The binder covered a mostly helical surface of the target, a DUF4332 domain-containing protein from Candidatus Woesearchaeota, where hydrophobic side chains lay among polar and positively charged ones. All structures and outcomes described here were computational predictions, untested by experiment.

Target sequence: MNILKINTLAEAEKAMKEIGVSTEGIEQMKKKAIHKVIKLKGLDIRAANILKQQILSIGGDLACSKKASMLKGNKTDAILMGTLKQYEQLIPKLEKQPYGLQKIKEKLKSILI

Starting 71-residue minibinder: GPIPLNPRERETVRLFRYIWRAAAEGRDDEVTDEEGDAKERIRASLTAADHAIVGLAVRRVIRAYATPADQ

A model of the two together, with the target as the first chain:
């Protein structure tokens, strides 16, 4: 077995095409091959807690301080962890969510383009 | 209607509701480090499928304390 260093969708597509994955299979799977660690700055602590719960439901995670997880204070930095497929699945879960999460939704959409 | 929860899911939602309500009511200083640790321990034991069910229950808690100004 060999560990691949795949950082872009084009690299994922190339690797999958080389082993004969169908066009439909590549489109469904390529976003699962790209993991992104995203730092979020100055997040409302309520937004951080909502975001953590939503990303956990699809197999990703969010790191934030213990105080932020207990809703102490107002703002927090956070580290969002997941594949591009998980971020694609996260976006509809942020619809109509309060506390500035619509801006985060828009940023995630821009990453997926 | 009520969301069916297993015991760990139920405790996770209970702790989330407690912490969320305390913050919404200006009583976050009453939430102890032990209660925060308990929430994290139970949450770490859950699967993604458990978190999906918990997420539905938690969304109801969030809506209960959201105001129009929070939108």
């Amino acid at each position: 077995m060999n560990i691949l260093k795949i950082n872009t969708l084009a690299e994922a597509e190339k690797a999958m095409k080389e082993i004969g994955v169908s066009t439909e299979g590549i489109e469904q799977m390529k976003k699962k091959a790209i993991h992104k660690v995203i730092k979020l700055k100055g997040l409302d602590i309520r937004a951080a807690n909502i975001l953590k719960q939503q990303i956990l439901s699809i197999g990703g995670d969010l790191a934030c301080s213990k105080k932020a997880s207990m809703l102490k204070g107002n703002k927090t930095d956070a580290i969002l962890m997941g594949t591009l497929k998980q971020y694609e699945q996260l976006i509809p879960k942020l619809e109509k969510q309060p506390y500035g999460l619509q801006k985060i939704k828009e940023k995630l959409k821009s990453i997926l383009i | 209607g009520p969301i069916p929860l297993n015991p760990r899911e139920r405790e996770t939602v209970r702790l989330f509701r407690y912490i969320w309500r305390a913050a919404a009511e200006g009583r976050d200083d009453e939430v102890t480090d032990e209660e925060g640790d308990a929430k994290e321990r139970i949450r770490a034991s859950l699967t993604a499928a458990d978190h999906a069910i918990v997420g539905l229950a938690v969304r109801r808690v969030i809506r209960a304390y959201a105001t129009p100004a929070d939108q």

At the start, the binder's first helix set Ile19, Trp20 and Ala23 against a patch formed by target Arg46, Ile50, Met70 and Leu71. Its second helix met target Lys52, Leu56, Lys66 and Ser69, its third ran along target Ile50, Gln53 and Ser57, and its tail reached target Tyr99. Each variant was made from, and compared with, the best design so far, called the template. All replacements were in the binder.

## Variant 1: p.Ala52Ser

With p.Ala52Ser in helix 3, predicted affinity decreased sharply. The alanine had only grazed target Ser57, yet the serine variant could not be placed reliably on the target. The site may suit only a small, nonpolar side chain.

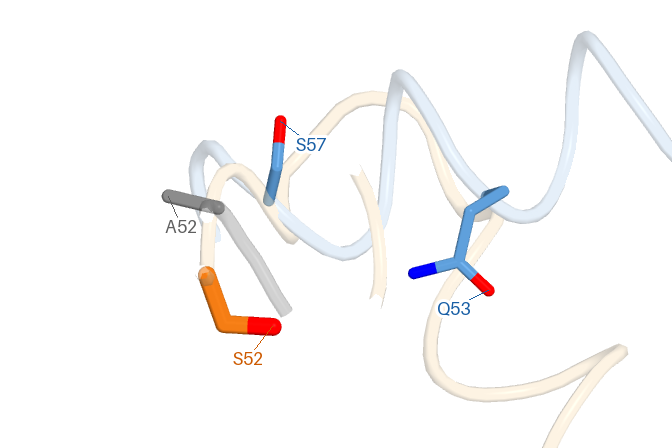
The p.Ala52Ser variant laid onto the template's pose, with the old side chain gray, the new one orange and target Gln53 and Ser57 blue. Each close-up shows one of several predicted models, with close polar atoms joined by dashes; a bond that most other predictions lack is treated as absent in the text.

## Variant 2: p.Arg63Glu

The helix 3 replacement p.Arg63Glu was predicted to stabilize the complex, and this variant became the template. Neither side chain touched the target consistently, but binder Trp20 now reached target Tyr99, and binder Lys39 hydrogen-bonded to target Asn49. The benefit was probably indirect, perhaps a better charge match to this lysine-rich surface.

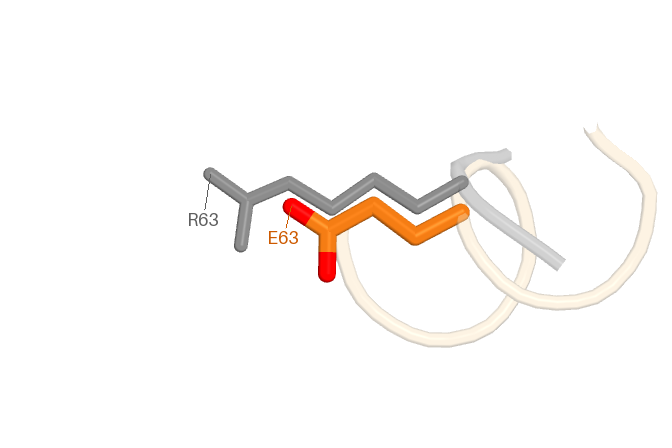
The p.Arg63Glu site, with no target residue near enough to draw.

## Variant 3: p.Arg43Gln

In helix 2, p.Arg43Gln left predicted affinity about the same and was not kept. Glutamine still lay against target Lys52 and Leu56, removed a positive charge beside that lysine, and hydrogen-bonded to target Gln53. However, binder Trp20 lost contact with target Tyr99, possibly offsetting those gains.

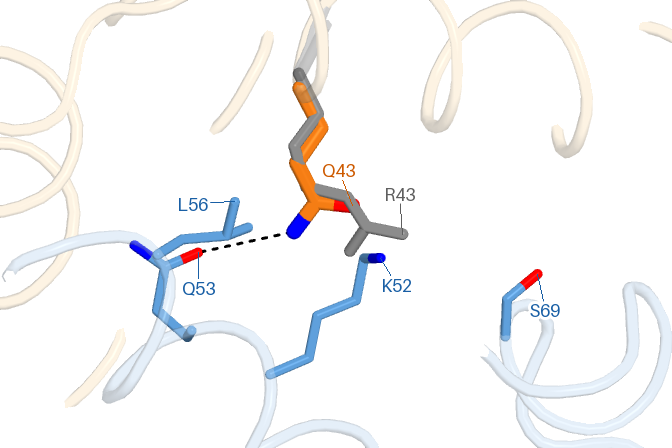
The p.Arg43Gln replacement beside target Lys52, Gln53, Leu56 and Ser69.

## Variant 4: p.Ala66Leu

The modelled interaction got stronger with p.Ala66Leu in the tail, and the replacement was carried forward. Alanine had made no lasting contact, whereas leucine rested against target Pro98 and Tyr99. Covering these rings with a longer hydrophobic side chain apparently outweighed the loss of the salt bridge between binder Asp70 and target Arg46.

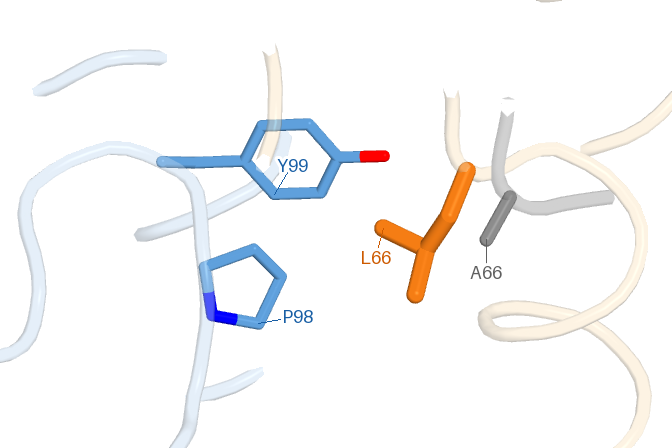
The p.Ala66Leu replacement with target Pro98 and Tyr99.

## Variant 5: p.Pro4Lys

Introducing p.Pro4Lys made little difference to predicted affinity, so the template stayed. Neither residue engaged the target from this N-terminal loop, which probably explains the indifference.

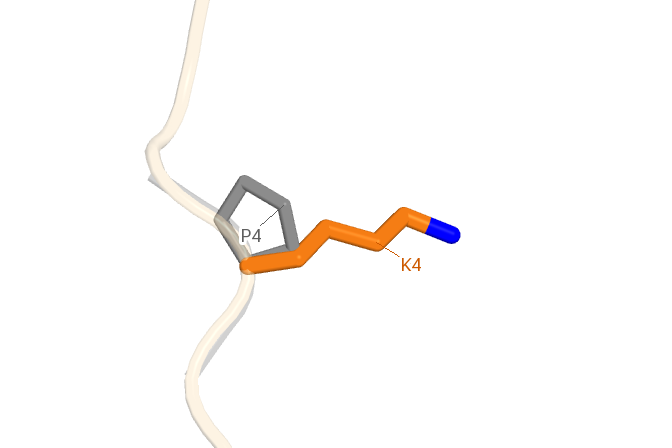
The p.Pro4Lys site, with no target residue within drawing range.

## Variant 6: p.Glu40Arg

The charge reversal p.Glu40Arg in helix 2 was predicted to destabilize the complex severely. Glutamate had only brushed target Ser69, but with arginine no dependable binding arrangement emerged. Repulsion from nearby target Lys52 and Lys66 is a plausible cause, since charges act without direct contact.

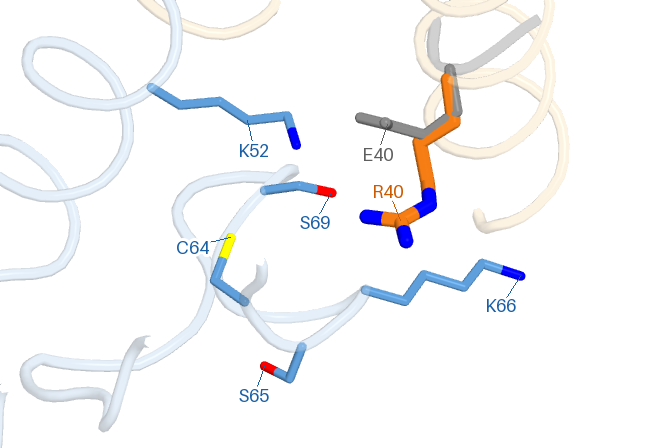
The p.Glu40Arg replacement near target Lys52, Lys66 and Ser69.

## Variant 7: p.Ile19Met and p.Ala48Pro

Together, p.Ile19Met in helix 1 and p.Ala48Pro in helix 3 increased predicted affinity, and both entered the template. Methionine kept isoleucine's contact with target Met70 but not Leu71. Proline, which often fits well at the start of a helix, settled against target Ser57, where alanine had skimmed target residues 56 to 59.

Elsewhere, target Lys72 gained a backbone hydrogen bond with binder Asp28 and contact with binder Val31, and binder Arg59 bonded to target Gln97. Binder Ala23 loosened from target Leu71, and binder Lys39 lost its bond to target Asn49. Neither replacement was tested alone, so the credit cannot be divided.

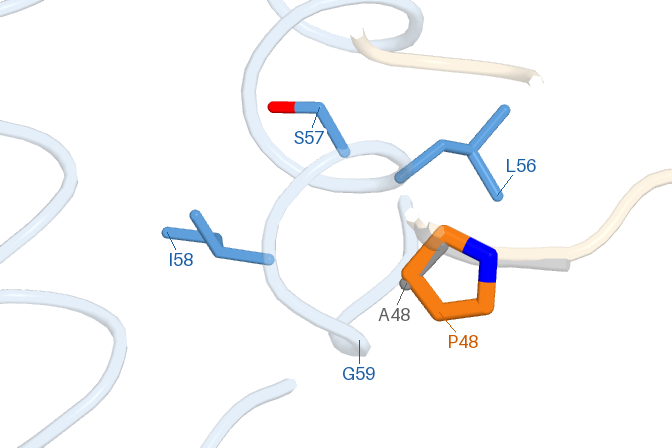
The p.Ala48Pro replacement beside target Leu56, Ser57, Ile58 and Gly59.

## Variant 8: p.Gly55Leu

The modelled interaction was about as strong with p.Gly55Leu in helix 3, which was not adopted. Glycine had scarcely met target Gln53, while leucine lay against both Gln53 and Gln54. Binder Asp70 gained hydrogen bonds to target Tyr99 and binder Asp33 pressed on target Lys66, but binder Pro48 left target Ser57. The added contacts brought no net benefit.

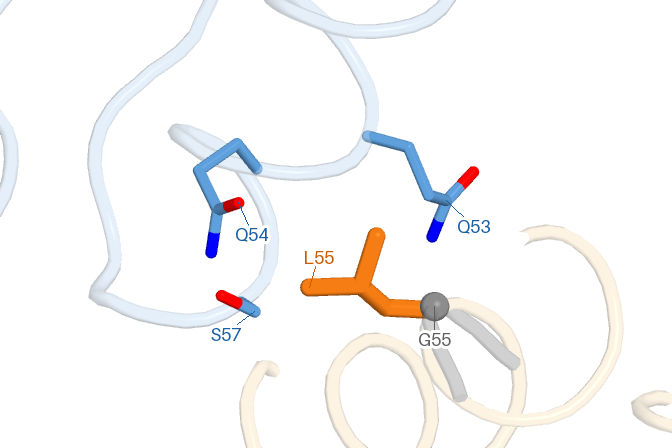
The p.Gly55Leu replacement with target Gln53, Gln54 and Ser57.

## Variant 9: p.Leu66Asp

Predicted affinity decreased with p.Leu66Asp, so the tail kept its leucine. Aspartate traded packing against target Pro98 and Tyr99 for a hydrogen bond to the tyrosine. Hydrogen bonds from binder Asp28, Asp33 and Arg59 to target Lys72, Lys66 and Gln97, respectively, also disappeared. Like the earlier comparison with alanine, this suggested that the site rewards hydrophobic bulk.

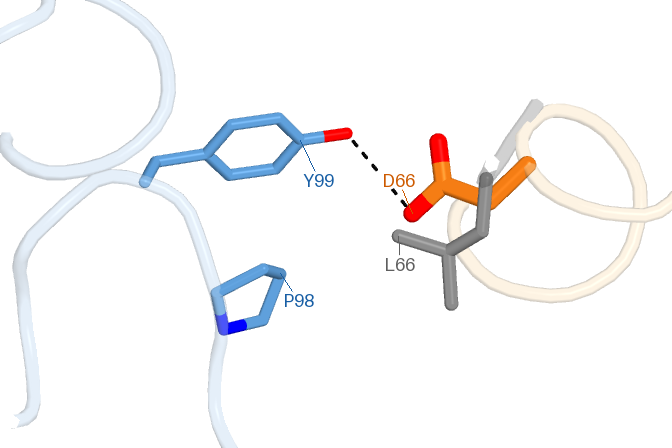
The p.Leu66Asp replacement next to target Pro98 and Tyr99.

## Variant 10: p.Val54Ile

In helix 3, p.Val54Ile was predicted neither to stabilize nor to destabilize the complex, and valine stayed. These similar branched side chains both leaned on target Gln53, so the extra carbon found no new partner. Binder Arg43 lost contact with target Leu56.

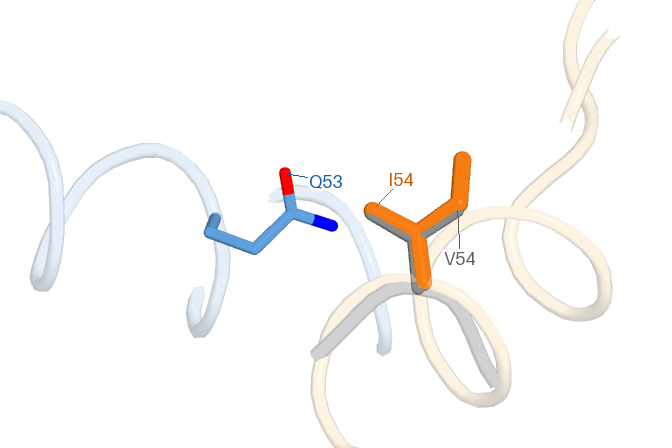
The p.Val54Ile replacement beside target Gln53.

## Variant 11: p.Trp20Phe

Predicted affinity held steady with p.Trp20Phe in helix 1, and the template was unchanged. The smaller ring retained target Arg46, Leu71 and Tyr99 but lost Ile50. Neighbors may have compensated: binder Phe16 and Met19 closed onto target Leu71, and binder Asp28 hydrogen-bonded to the backbone of target Gly73.

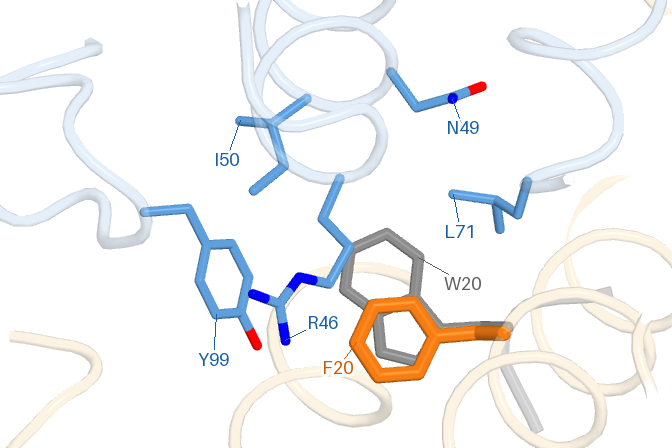
The p.Trp20Phe replacement among target Arg46, Asn49, Ile50, Leu71 and Tyr99.

## Variant 12: p.Asp33Ser

The helix 2 replacement p.Asp33Ser hardly altered the strength of the modelled interaction and was set aside. Serine preserved the backbone hydrogen bond to target Lys66 and also bonded to it through the side chain, while binder Val31 stopped packing against target Lys72. A negative charge here seemed dispensable.

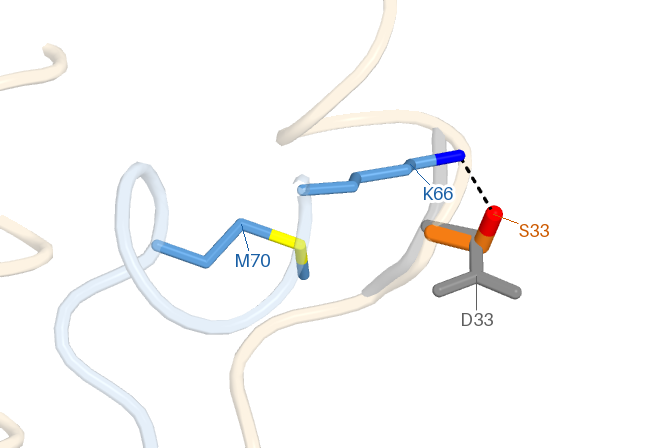
The p.Asp33Ser replacement with target Lys66 and Met70.

## Variant 13: p.Phe16Asp

With p.Phe16Asp in helix 1, predicted affinity was essentially unchanged, and phenylalanine remained. A glancing contact with target Asn49 gave way to one with target Gln53. Binder Asp33 gained packing with target Lys66 and binder Asp70 a backbone bond with target Tyr99, while binder Val54 lost target Gln53. The position's marginal role at the interface may explain its tolerance.

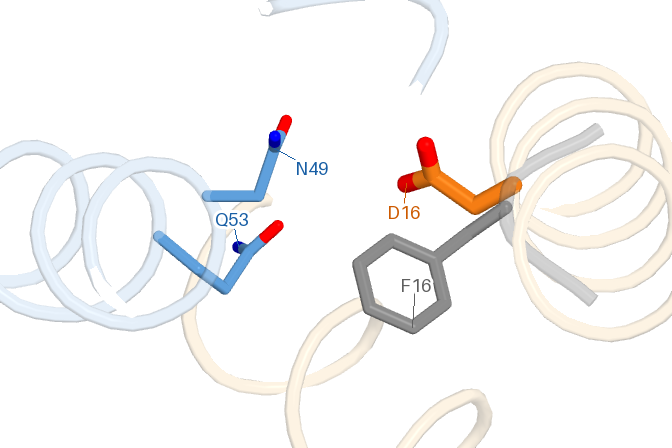
The p.Phe16Asp replacement near target Asn49 and Gln53.

## Variant 14: p.Val31Gln and p.Ala52Leu

The modelled interaction got far weaker when p.Val31Gln was combined with p.Ala52Leu, and neither was kept. From its loop, valine had nestled against target Met70 and Lys72, with a backbone hydrogen bond to the latter, while alanine had lightly touched target Ser57. The variant had no trustworthy placement. Either replacement could have been responsible, although position 52 had already proved sensitive to serine.

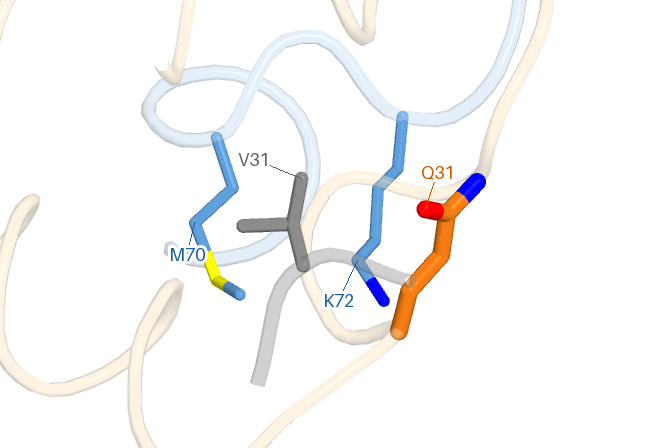
The p.Val31Gln replacement laid onto the template's pose, beside target Met70 and Lys72.

## Variant 15: p.Pro48Arg

A large decrease in predicted affinity followed p.Pro48Arg in helix 3. Proline's contact with target Ser57 vanished, arginine found no stable partner, and the binder shifted. Binder Asp28, Val31 and Asp33 lost interactions with target Lys72, Met70 and Lys66, respectively. A long, positive side chain seemed ill suited to a site that had accepted compact alanine and proline.

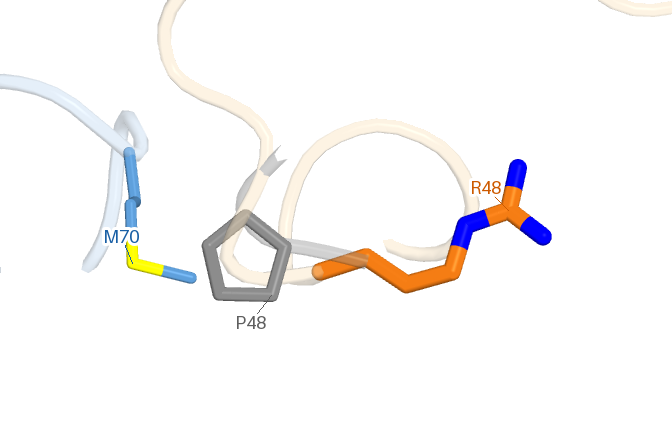
The p.Pro48Arg replacement with the old binder laid onto the new pose, and target Met70 drawn.

## Variant 16: p.Ala23Leu and p.Leu66Ile

Pairing p.Ala23Leu in helix 1 with p.Leu66Ile in the tail left the complex's predicted stability similar, so the template stood. Binder Leu23 reached target Ile45, Arg46 and Leu71, where alanine had only grazed Leu71, and binder Met19 also met that leucine. Binder Ile66 held target Pro98 but lost Tyr99, and binder Arg59 lost its bond to target Gln97. Gains and losses may have cancelled.

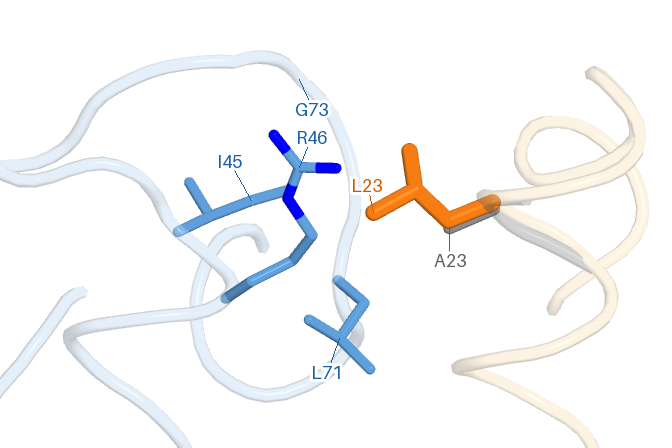
The p.Ala23Leu replacement among target Ile45, Arg46, Leu71 and Gly73.

## Variant 17: p.Asp29His

No appreciable change in predicted affinity came from the loop replacement p.Asp29His, which was not retained. Both side chains merely skirted target Lys72, suggesting that this aspartate's charge contributed little.

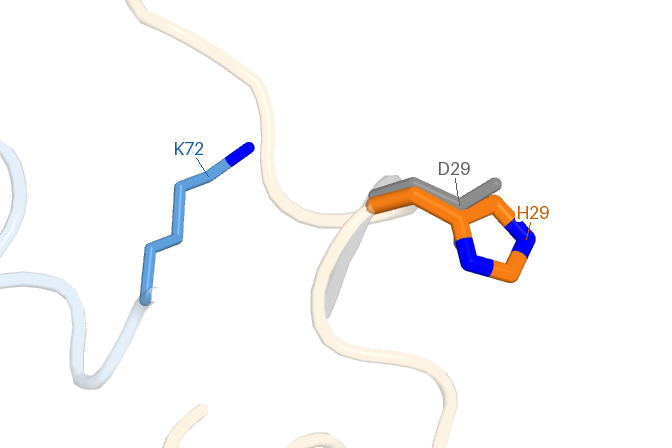
The p.Asp29His replacement near target Lys72.

## Variant 18: p.Met19Trp

In helix 1, p.Met19Trp was predicted to destabilize the complex greatly. Methionine had rested on target Met70, but tryptophan made no persistent contact. Binder Arg43 gained a hydrogen bond to target Gln53, yet binder Asp28 and Val31 lost interactions with target Lys72, as did binder Asp33 with target Lys66. The rigid ring was probably too large for a space that had accommodated isoleucine and methionine.

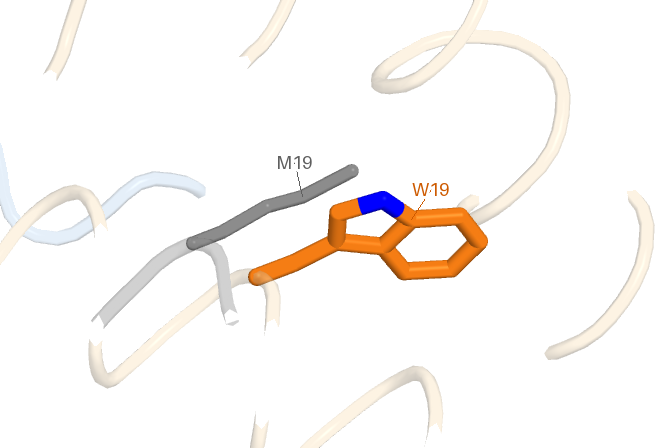
The p.Met19Trp replacement with the old binder laid onto the new pose, and no target residue close enough to draw.

## The resulting design

The best design was variant 7, carrying p.Ile19Met, p.Ala48Pro, p.Arg63Glu and p.Ala66Leu. Its predicted affinity was far higher than that of the starting design, and its interface was modelled with confidence.

Final sequence: GPIPLNPRERETVRLFRYMWRAAAEGRDDEVTDEEGDAKERIRASLTPADHAIVGLAVRRVIEAYLTPADQ

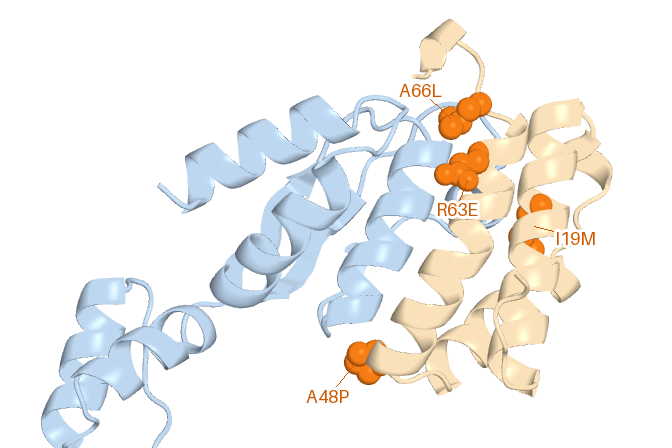
The whole final complex, with the target pale blue, the binder pale orange and the side chains that differ from the start as orange spheres.

The predictions favored hydrophobic side chains matched in size to their sites. Binder position 20 suited an aromatic ring against target Arg46, Leu71 and Tyr99, binder Met19 and Val31 covered target Met70, and binder Ile62 met target Ile50. At binder position 66, leucine over target Pro98 and Tyr99 outperformed both alanine and aspartate. Along helix 3, compact Pro48, together with His51 and Val54, covered target Gln53, Leu56 and Ser57.

Polar contacts completed the favored interface: backbone hydrogen bonds from binder Asp28 and Val31 to target Lys72 and from binder Asp33 to target Lys66, plus a salt bridge from binder Asp37 to that same lysine. Glutamate was preferred over arginine at binder positions 40 and 63. The predictions argued against tryptophan at binder position 19, arginine at 48 and serine at 52, and against combining glutamine at 31 with leucine at 52.